# A nanobody against an RxLR effector protein

The surface covered by the nanobody was a patchwork of helices and loops on an RxLR effector protein, or possibly one domain of it. Aromatic and aliphatic side chains lay among polar ones, including several arginines and lysines. All structures and binding outcomes here were predicted by computer, and none was measured in an assay.

Target sequence: MAKKTPMQRVKEEYGSKEALAEKVLGVLDRPEDEEAVAAFENNVKTMSNRKLLRLWDAHQLMTSKFGTKAKLVDAITNARFKGGNEDYARKLGTFTLPRLLDVARQHNLIKISELPRL

Starting nanobody (VHH): QVQLVESGGGLVQAGGSLRLSCAASGSISNIDIMGWYRQAPGKQRELVAAINIFFITAYADSVKGRFTISRDNAKNTVYLQMNSLKPGDTAVYYCNLDLDPEGKYTEYWGQGTQVTVSS

Predicted complex (target, then binder):
Amino acid sequence: MAKKTPMQRVKEEYGSKEALAEKVLGVLDRPEDEEAVAAFENNVKTMSNRKLLRLWDAHQLMTSKFGTKAKLVDAITNARFKGGNEDYARKLGTFTLPRLLDVARQHNLIKISELPRL
Amino acid sequence: QVQLVESGGGLVQAGGSLRLSCAASGSISNIDIMGWYRQAPGKQRELVAAINIFFITAYADSVKGRFTISRDNAKNTVYLQMNSLKPGDTAVYYCNLDLDPEGKYTEYWGQGTQVTVSS
């Protein structure tokens, strides 16, 4: 059976790319610097359907399996470094959720079958 | 390939300021995270600051409030504004780039620039 294209999935499940982008904007961490907010919003609004779906699906999985990004980061950090590692956790905090979930998979915290299709 | 050019290091009095720059050139696509690490003699390299493509930042506790990381995506350049410098900030500062997973995870390091803070 042929898979839906990103465009088909966005249209059917969200109505438009613009609608999906607004949902993604609602769940991404936002920059603290007010001068960066416009650039951040433009970056999200100009993403492809594939990238938007990747971000949205990753957020849904993160919430379901870990609850919060902070808990996902802690789980990965403790898997890599017994007792934690503040520098590593800080760097992980700058990763996008799809990247964080792939790292979690590498540490056997989730299965490859659970990752969002891309 | 990717080349990193760091600048802005040097000798400064305690309480002074420096601005580090790191420009990336070469076959660049999809730069996700840009950042700065530092290493003092006899110590392990530590994260100083990082910033991603959405301008989400992270800082080491020891520099928060004194250092500001920023990026210019048009120039593929990351900056570190270092204010209220202390002798304990003396280290070699390394620029670091991470590319996103779609472009294959690849990490690049600069050669380092010396920052020396005199009391």

Residues are numbered sequentially along each chain, not by an antibody scheme. The binder's CDR2 loop reached across target residues from Leu28 to Met47 and from Arg90 to Thr96, while CDR1 met target Phe95 and CDR3 lay against target Arg99. Each design was made from the best one so far, the incumbent, and compared with it.

## D32E

Binder Asp32, in CDR1, grazed target Thr96 and Arg99. The predicted outcome of D32E was a gain in binding, and this design became the incumbent. The longer glutamate only brushed Thr96, while binder Tyr105 gained a contact with target Asp102. These small differences did not clearly explain the gain.

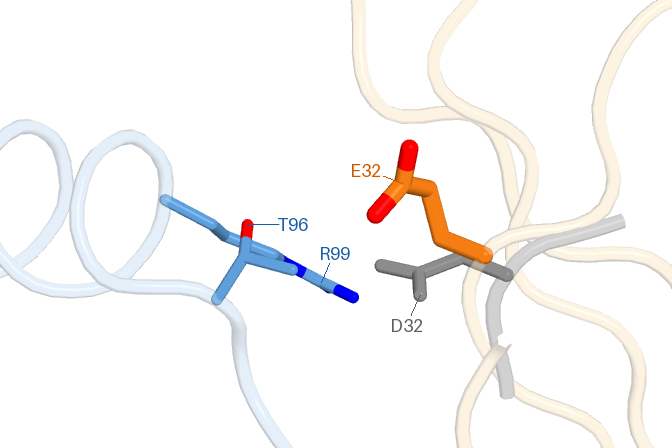
D32E beside target Thr96 and Arg99, with the old side chain in gray, the new one in orange and target residues in blue. In every panel, a dashed line is a polar contact in that particular model; the discussion ignores those that don't recur across predictions.

## D98L

Binder Asp98, in CDR3, lay against target Arg99 and formed a salt bridge with it. With D98L, the predicted result was no real change in binding, and the incumbent stayed. Leucine hardly reached Arg99. The salt bridge was apparently worth little, perhaps because pairing two charges barely repays the cost of stripping away their water.

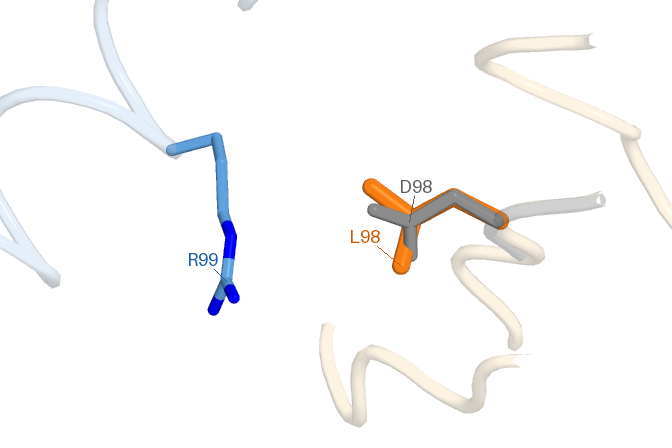
D98L beside target Arg99.

## F54V

Binder Phe54, in CDR2, nestled among target Leu28, Phe40, Val44, Met47 and Thr96. The verdict on F54V was far poorer predicted binding, and it was discarded. The variant could not be placed on the target with confidence. Valine is hydrophobic too, but was probably too short to fill a pocket that had held an aromatic ring.

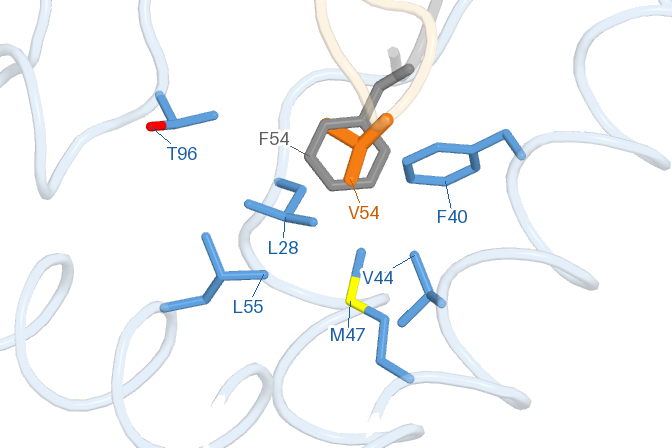
F54V with target Leu28, Phe40, Val44, Met47, Leu55 and Thr96.

## I56Y + D98Y

Binder Ile56, in CDR2, rested on the target loop of Asp29, Arg30 and Pro31, and binder Asp98 paired with target Arg99. The predicted outcome of I56Y + D98Y was a large loss of binding, so neither was kept.

Tyr56 touched target Asp29 and Gly93 but not Arg30 or Pro31, and Tyr98 hydrogen-bonded to target Lys91. Binder Tyr105 lost its hydrogen bond to target Arg54 and its contact with target Asp102. The bulky rings may have unsettled the fit, though the blame could not be divided between them.

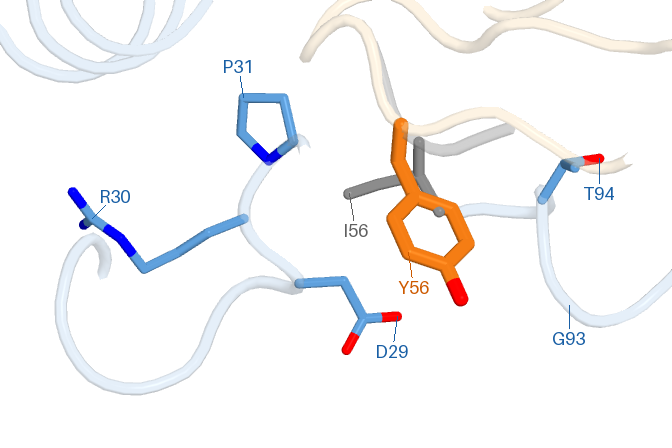
I56Y with target Asp29, Arg30, Pro31, Gly93 and Thr94.

## A58L + Y59E

In CDR2, binder Ala58 lay against target Arg90, to which binder Tyr59 made a backbone hydrogen bond. Taking on A58L + Y59E was predicted to weaken binding, and the incumbent stood. Leu58 reached target Thr94 as well as Arg90, but Glu59 lost the hydrogen bond and formed no salt bridge in its place. Either mutation could have nudged the backbone away from the arginine.

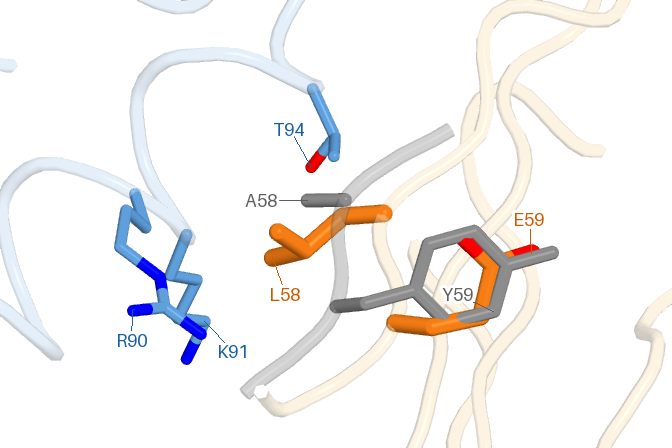
A58L + Y59E with target Arg90, Lys91 and Thr94.

## F55G

Binder Phe55, in CDR2, covered target Pro31, Ala36 and Ala39. For F55G, the prediction came down to poorer binding, and the mutation was dropped. Glycine only skimmed Pro31, and binder Ile53 lost its backbone hydrogen bond to target Asn43. Removing the ring probably both uncovered a nonpolar patch and loosened the loop.

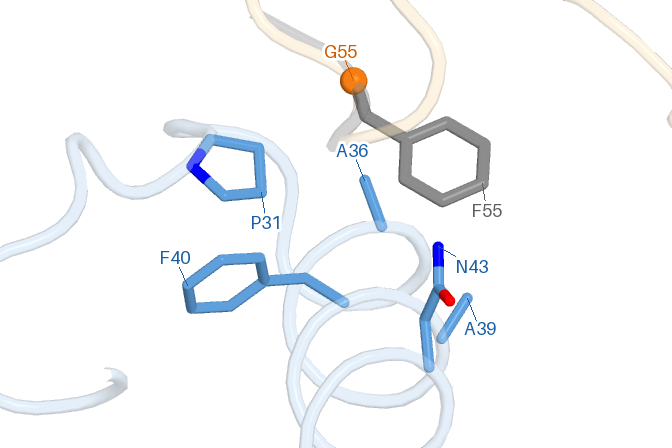
F55G with target Pro31, Ala36, Ala39, Phe40 and Asn43.

## I33V + D98L

Binder Ile33, in CDR1, leaned on target Phe95, and binder Asp98 still held its salt bridge with target Arg99. The predicted outcome of I33V + D98L was a gain in binding, and both entered the incumbent.

Val33 touched target Thr94 and Phe95, Leu98 settled against Phe95 and Arg99, and binder Glu32 gained a hydrogen bond to target Thr96. Since D98L alone had been neutral, the valine evidently contributed, by itself or in partnership. Its smaller size may have let both side chains gather around Phe95.

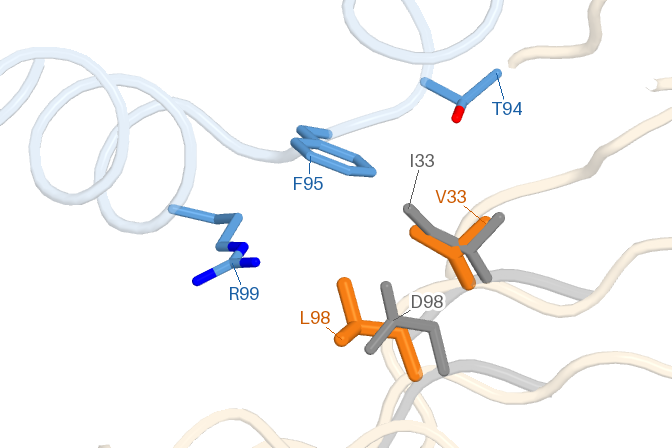
I33V + D98L with target Thr94, Phe95 and Arg99.

## A50T

Binder Ala50, in CDR2, sat against target Thr94. With A50T, the expected result was a severe loss of binding, and it was rejected. Threonine kept the contact and even added a hydrogen bond to Thr94, but binder Val33 lost touch with that residue. A branched, polar side chain may have crowded a space better suited to a methyl group.

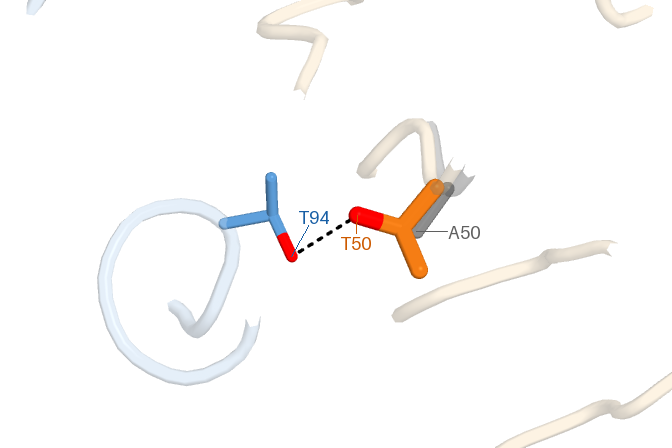
A50T beside target Thr94.

## E102D

Binder Glu102, in CDR3, had no lasting contact with the target. E102D left predicted binding essentially unaffected, and was not retained. Aspartate made no steady contact either, as might be expected when a side chain away from the interface is shortened and keeps its charge.

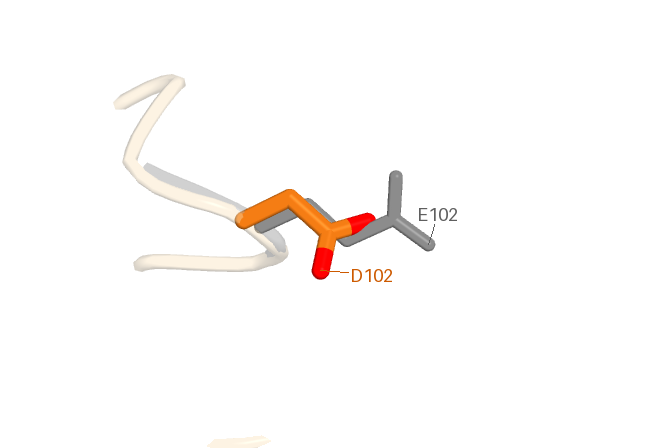
E102D, with no target residue close enough to be drawn.

## I53L + T57I + P101D

In CDR2, binder Ile53 touched target Thr96 and made a backbone hydrogen bond to target Asn43, while binder Thr57 grazed target Thr94. Binder Pro101, in CDR3, had no steady partner. The predicted outcome of I53L + T57I + P101D was improved binding, and all three were carried forward.

Leu53 kept the backbone bond but left Thr96, Ile57 still only grazed Thr94, and Asp101 found no partner. Elsewhere, binder Glu32 closed in on Thr96 and bonded to its backbone, binder Phe54 gained target Asn43, and binder Val33 and Ala50 drew away from Thr94. The benefit may have come from a subtle reseating of the loops, for which no single mutation could be credited.

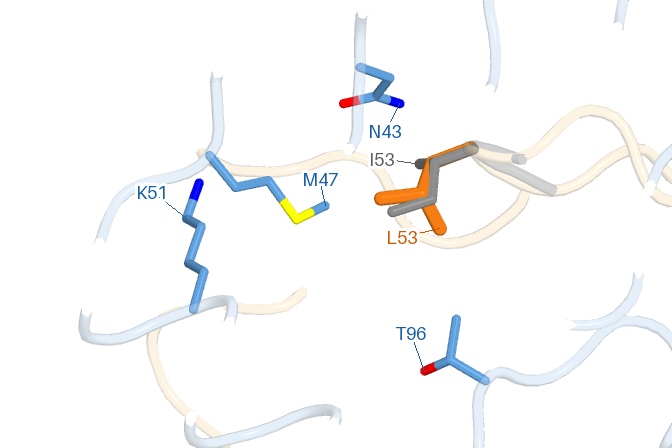
I53L with target Asn43, Met47, Lys51 and Thr96.

## I56D

Binder Ile56 still rested on target Asp29, Arg30 and Pro31. Given I56D, the binder was predicted to bind less well, so isoleucine stayed. Aspartate made only glancing contact with target Asp29 and Lys69. Binder Glu32 traded some of its hold on target Thr96 for a salt bridge with target Lys51, and binder Val33 slipped from target Phe95 to Thr94. Lost nonpolar packing was a likely cause, perhaps compounded by a negative charge near Asp29.

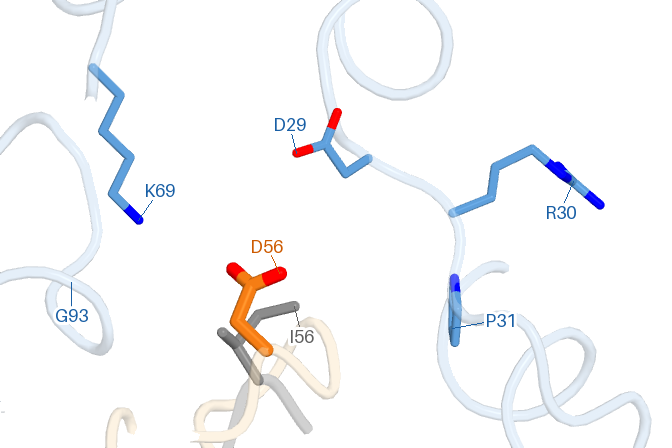
I56D with target Asp29, Arg30, Pro31, Lys69 and Gly93.

## G103S

Binder Gly103, in CDR3, just reached target Arg54. The verdict on G103S was no real change in predicted binding, and it was not adopted. Serine did form a hydrogen bond to Arg54, but this may simply have replaced one that water could supply.

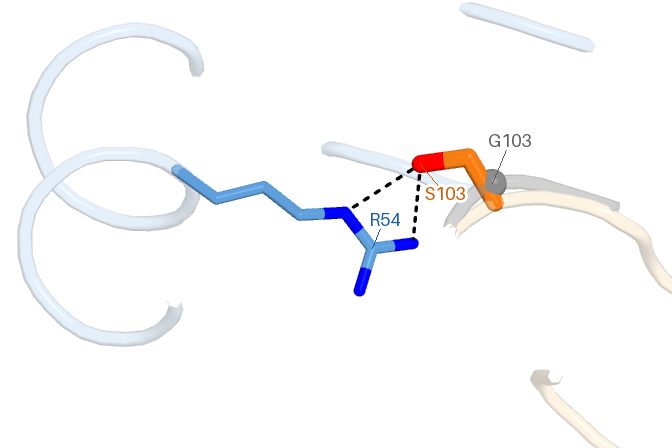
G103S beside target Arg54.

## E32D + V33I + I57T

Binder Glu32 lay on target Thr96 and hydrogen-bonded to its side chain and backbone, binder Val33 leaned on target Phe95, and binder Ile57 grazed target Thr94. E32D + V33I + I57T restored three starting residues. The predicted outcome was about the same binding, and the incumbent remained.

Asp32 lost the hydrogen bonds and binder Phe54 lost target Asn43, while Ile33 and Thr57 kept their predecessors' contacts. Although all three positions had figured in earlier gains, their newer residues seemed dispensable as a group in this background.

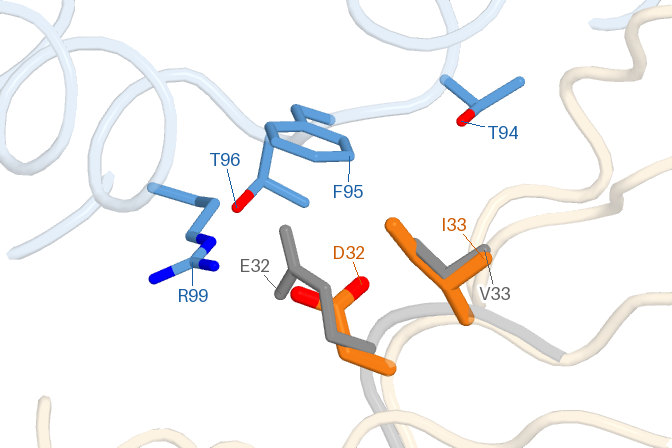
E32D + V33I with target Thr94, Phe95, Thr96 and Arg99.

## I56G + Y105H

Binder Ile56 covered the target loop from Asp29 to Pro31. Binder Tyr105, in CDR3, lay across target Arg99 and Asp102, hydrogen-bonding to target Arg54 and the backbone of Arg99. With I56G + Y105H, the modelled result was a steep loss of binding, and both were set aside.

Gly56 made no steady contact, and His105 kept only the packing against Arg99. Binder Glu32 and Asp100 gained salt bridges with target Lys51, which evidently did not compensate. With two separate regions weakened at once, neither mutation could be singled out.

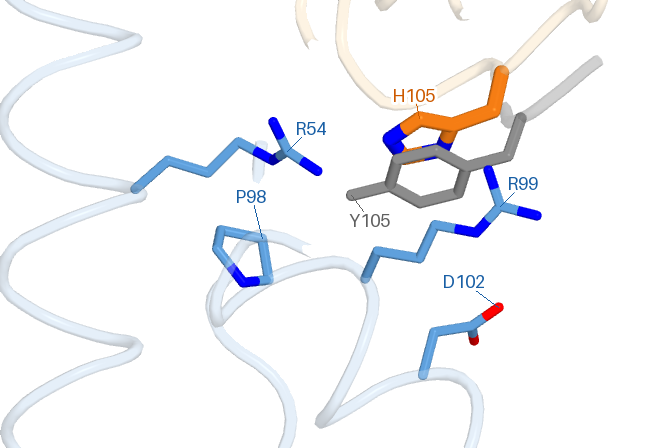
Y105H with target Arg54, Pro98, Arg99 and Asp102.

## F55M + A58Q + Y105E

Binder Phe55 covered target Ala36 and Ala39, binder Ala58 met target Arg90, and binder Tyr105 bridged target Arg54, Arg99 and Asp102. For F55M + A58Q + Y105E, the prediction came down to much poorer binding, and the incumbent held.

Met55 and Gln58 kept the old contacts and added target Pro31 and Thr94, respectively. Glu105 formed a salt bridge with Arg99 but lost the tyrosine's hydrogen bonds and its contact with Asp102. That loss was a plausible cause, though this design did not isolate it.

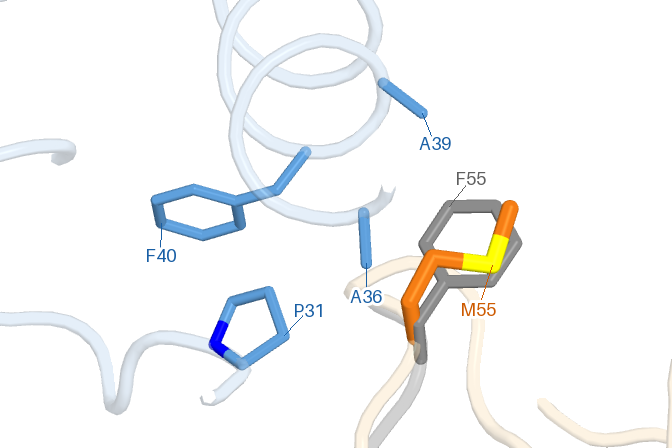
F55M with target Pro31, Ala36, Ala39 and Phe40.

## F54D + A58L + Y105F

Binder Phe54 filled its pocket, now touching target Asn43 and Leu55 as well. Binder Ala58 lay on target Arg90, and binder Tyr105 on target Arg99 and Asp102, with a hydrogen bond to target Arg54. The predicted outcome of F54D + A58L + Y105F was a large loss of binding, and none was kept.

No reliable binding position emerged. A charge in the hydrophobic pocket was the chief suspect, given the result with valine there, but the other two mutations could not be cleared.

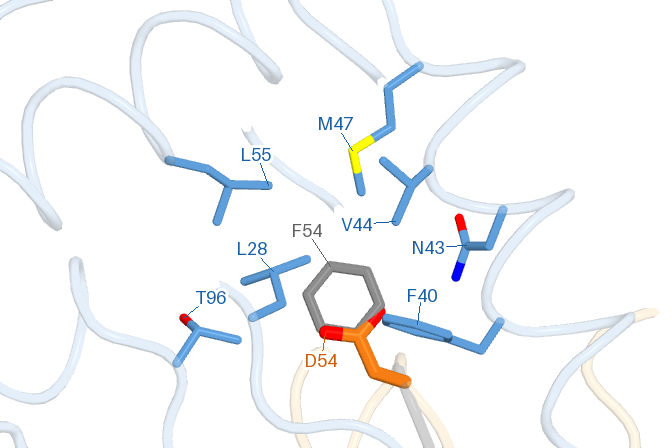
F54D, with the variant laid onto the incumbent's pose, among target Leu28, Phe40, Asn43, Val44, Met47, Leu55 and Thr96.

## Y105M

Binder Tyr105 packed against target Arg99 and Asp102 and hydrogen-bonded to target Arg54 and the Arg99 backbone. With Y105M alone, the predicted result was a sharp loss of binding, so tyrosine stayed. Methionine retained only the packing against Arg99, and binder Leu98 lost its own contact with that arginine. The site probably needed what tyrosine combines: a flat ring to lie on and a hydroxyl for hydrogen bonding.

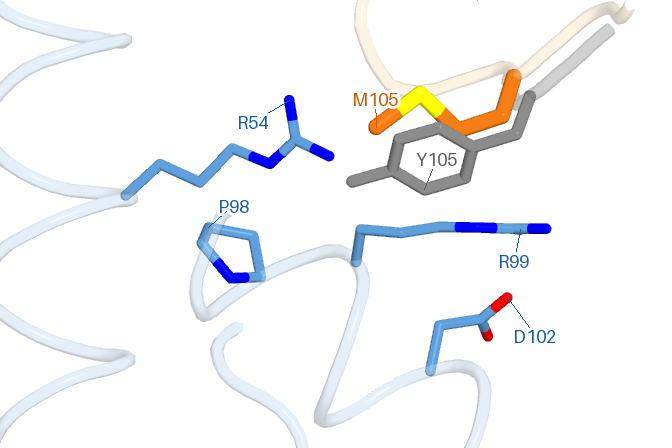
Y105M with target Arg54, Pro98, Arg99 and Asp102.

## Y59N

Binder Tyr59 hydrogen-bonded through its backbone to target Arg90. The verdict on Y59N was essentially unchanged predicted binding, and the incumbent was kept. Asparagine preserved the bond, and binder Val33 regained contact with target Thr94. The backbone, rather than the ring, seemed to do the work at this position.

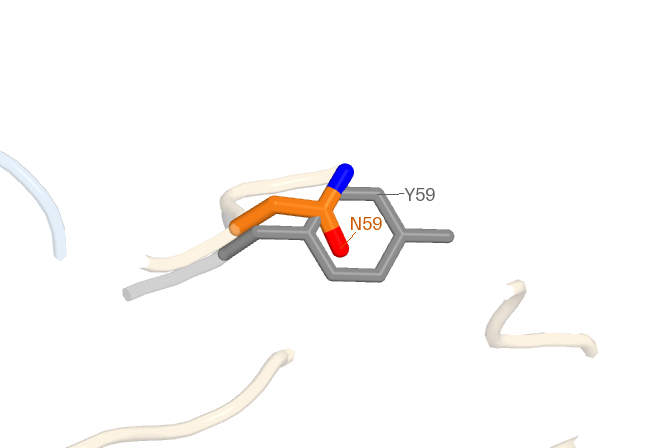
Y59N, with no target residue close enough to be drawn.

## The final design

The best design carried D32E + I33V + I53L + T57I + D98L + P101D. It was predicted to bind far better than the starting nanobody, and its interface was modelled with confidence.

Final sequence: QVQLVESGGGLVQAGGSLRLSCAASGSISNIEVMGWYRQAPGKQRELVAAINLFFIIAYADSVKGRFTISRDNAKNTVYLQMNSLKPGDTAVYYCNLLLDDEGKYTEYWGQGTQVTVSS

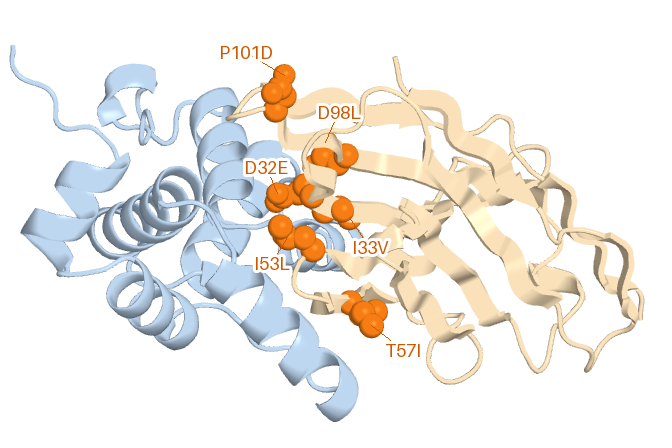
The final complex, with the target in pale blue, the binder in pale orange and side chains that differ from the start as orange spheres.

## What this target wants from a binder

Above all, the predictions favored two aromatic anchors on the binder: Phe54 in the hydrophobic pocket around target Phe40, Val44 and Met47, and Tyr105 across target Arg54, Arg99 and Asp102. In support, they favored a large nonpolar side chain at binder position 55, over target Ala36 and Ala39, an isoleucine at 56, against the target loop from Asp29 to Pro31, and a small alanine at 50, near target Thr94. Aliphatic residues at binder positions 33 and 98 suited target Phe95, and the better designs kept the backbone hydrogen bonds from binder positions 53 and 59. Binder positions 59, 102 and 103 each tolerated a substitution made alone.

The predictions argued against shrinking either anchor, stripping the side chain from position 55, putting an acid at 56 or enlarging 50. They also gave little reason to pursue polar contacts for their own sake, since a new hydrogen bond or salt bridge often accompanied unchanged or weaker predicted binding.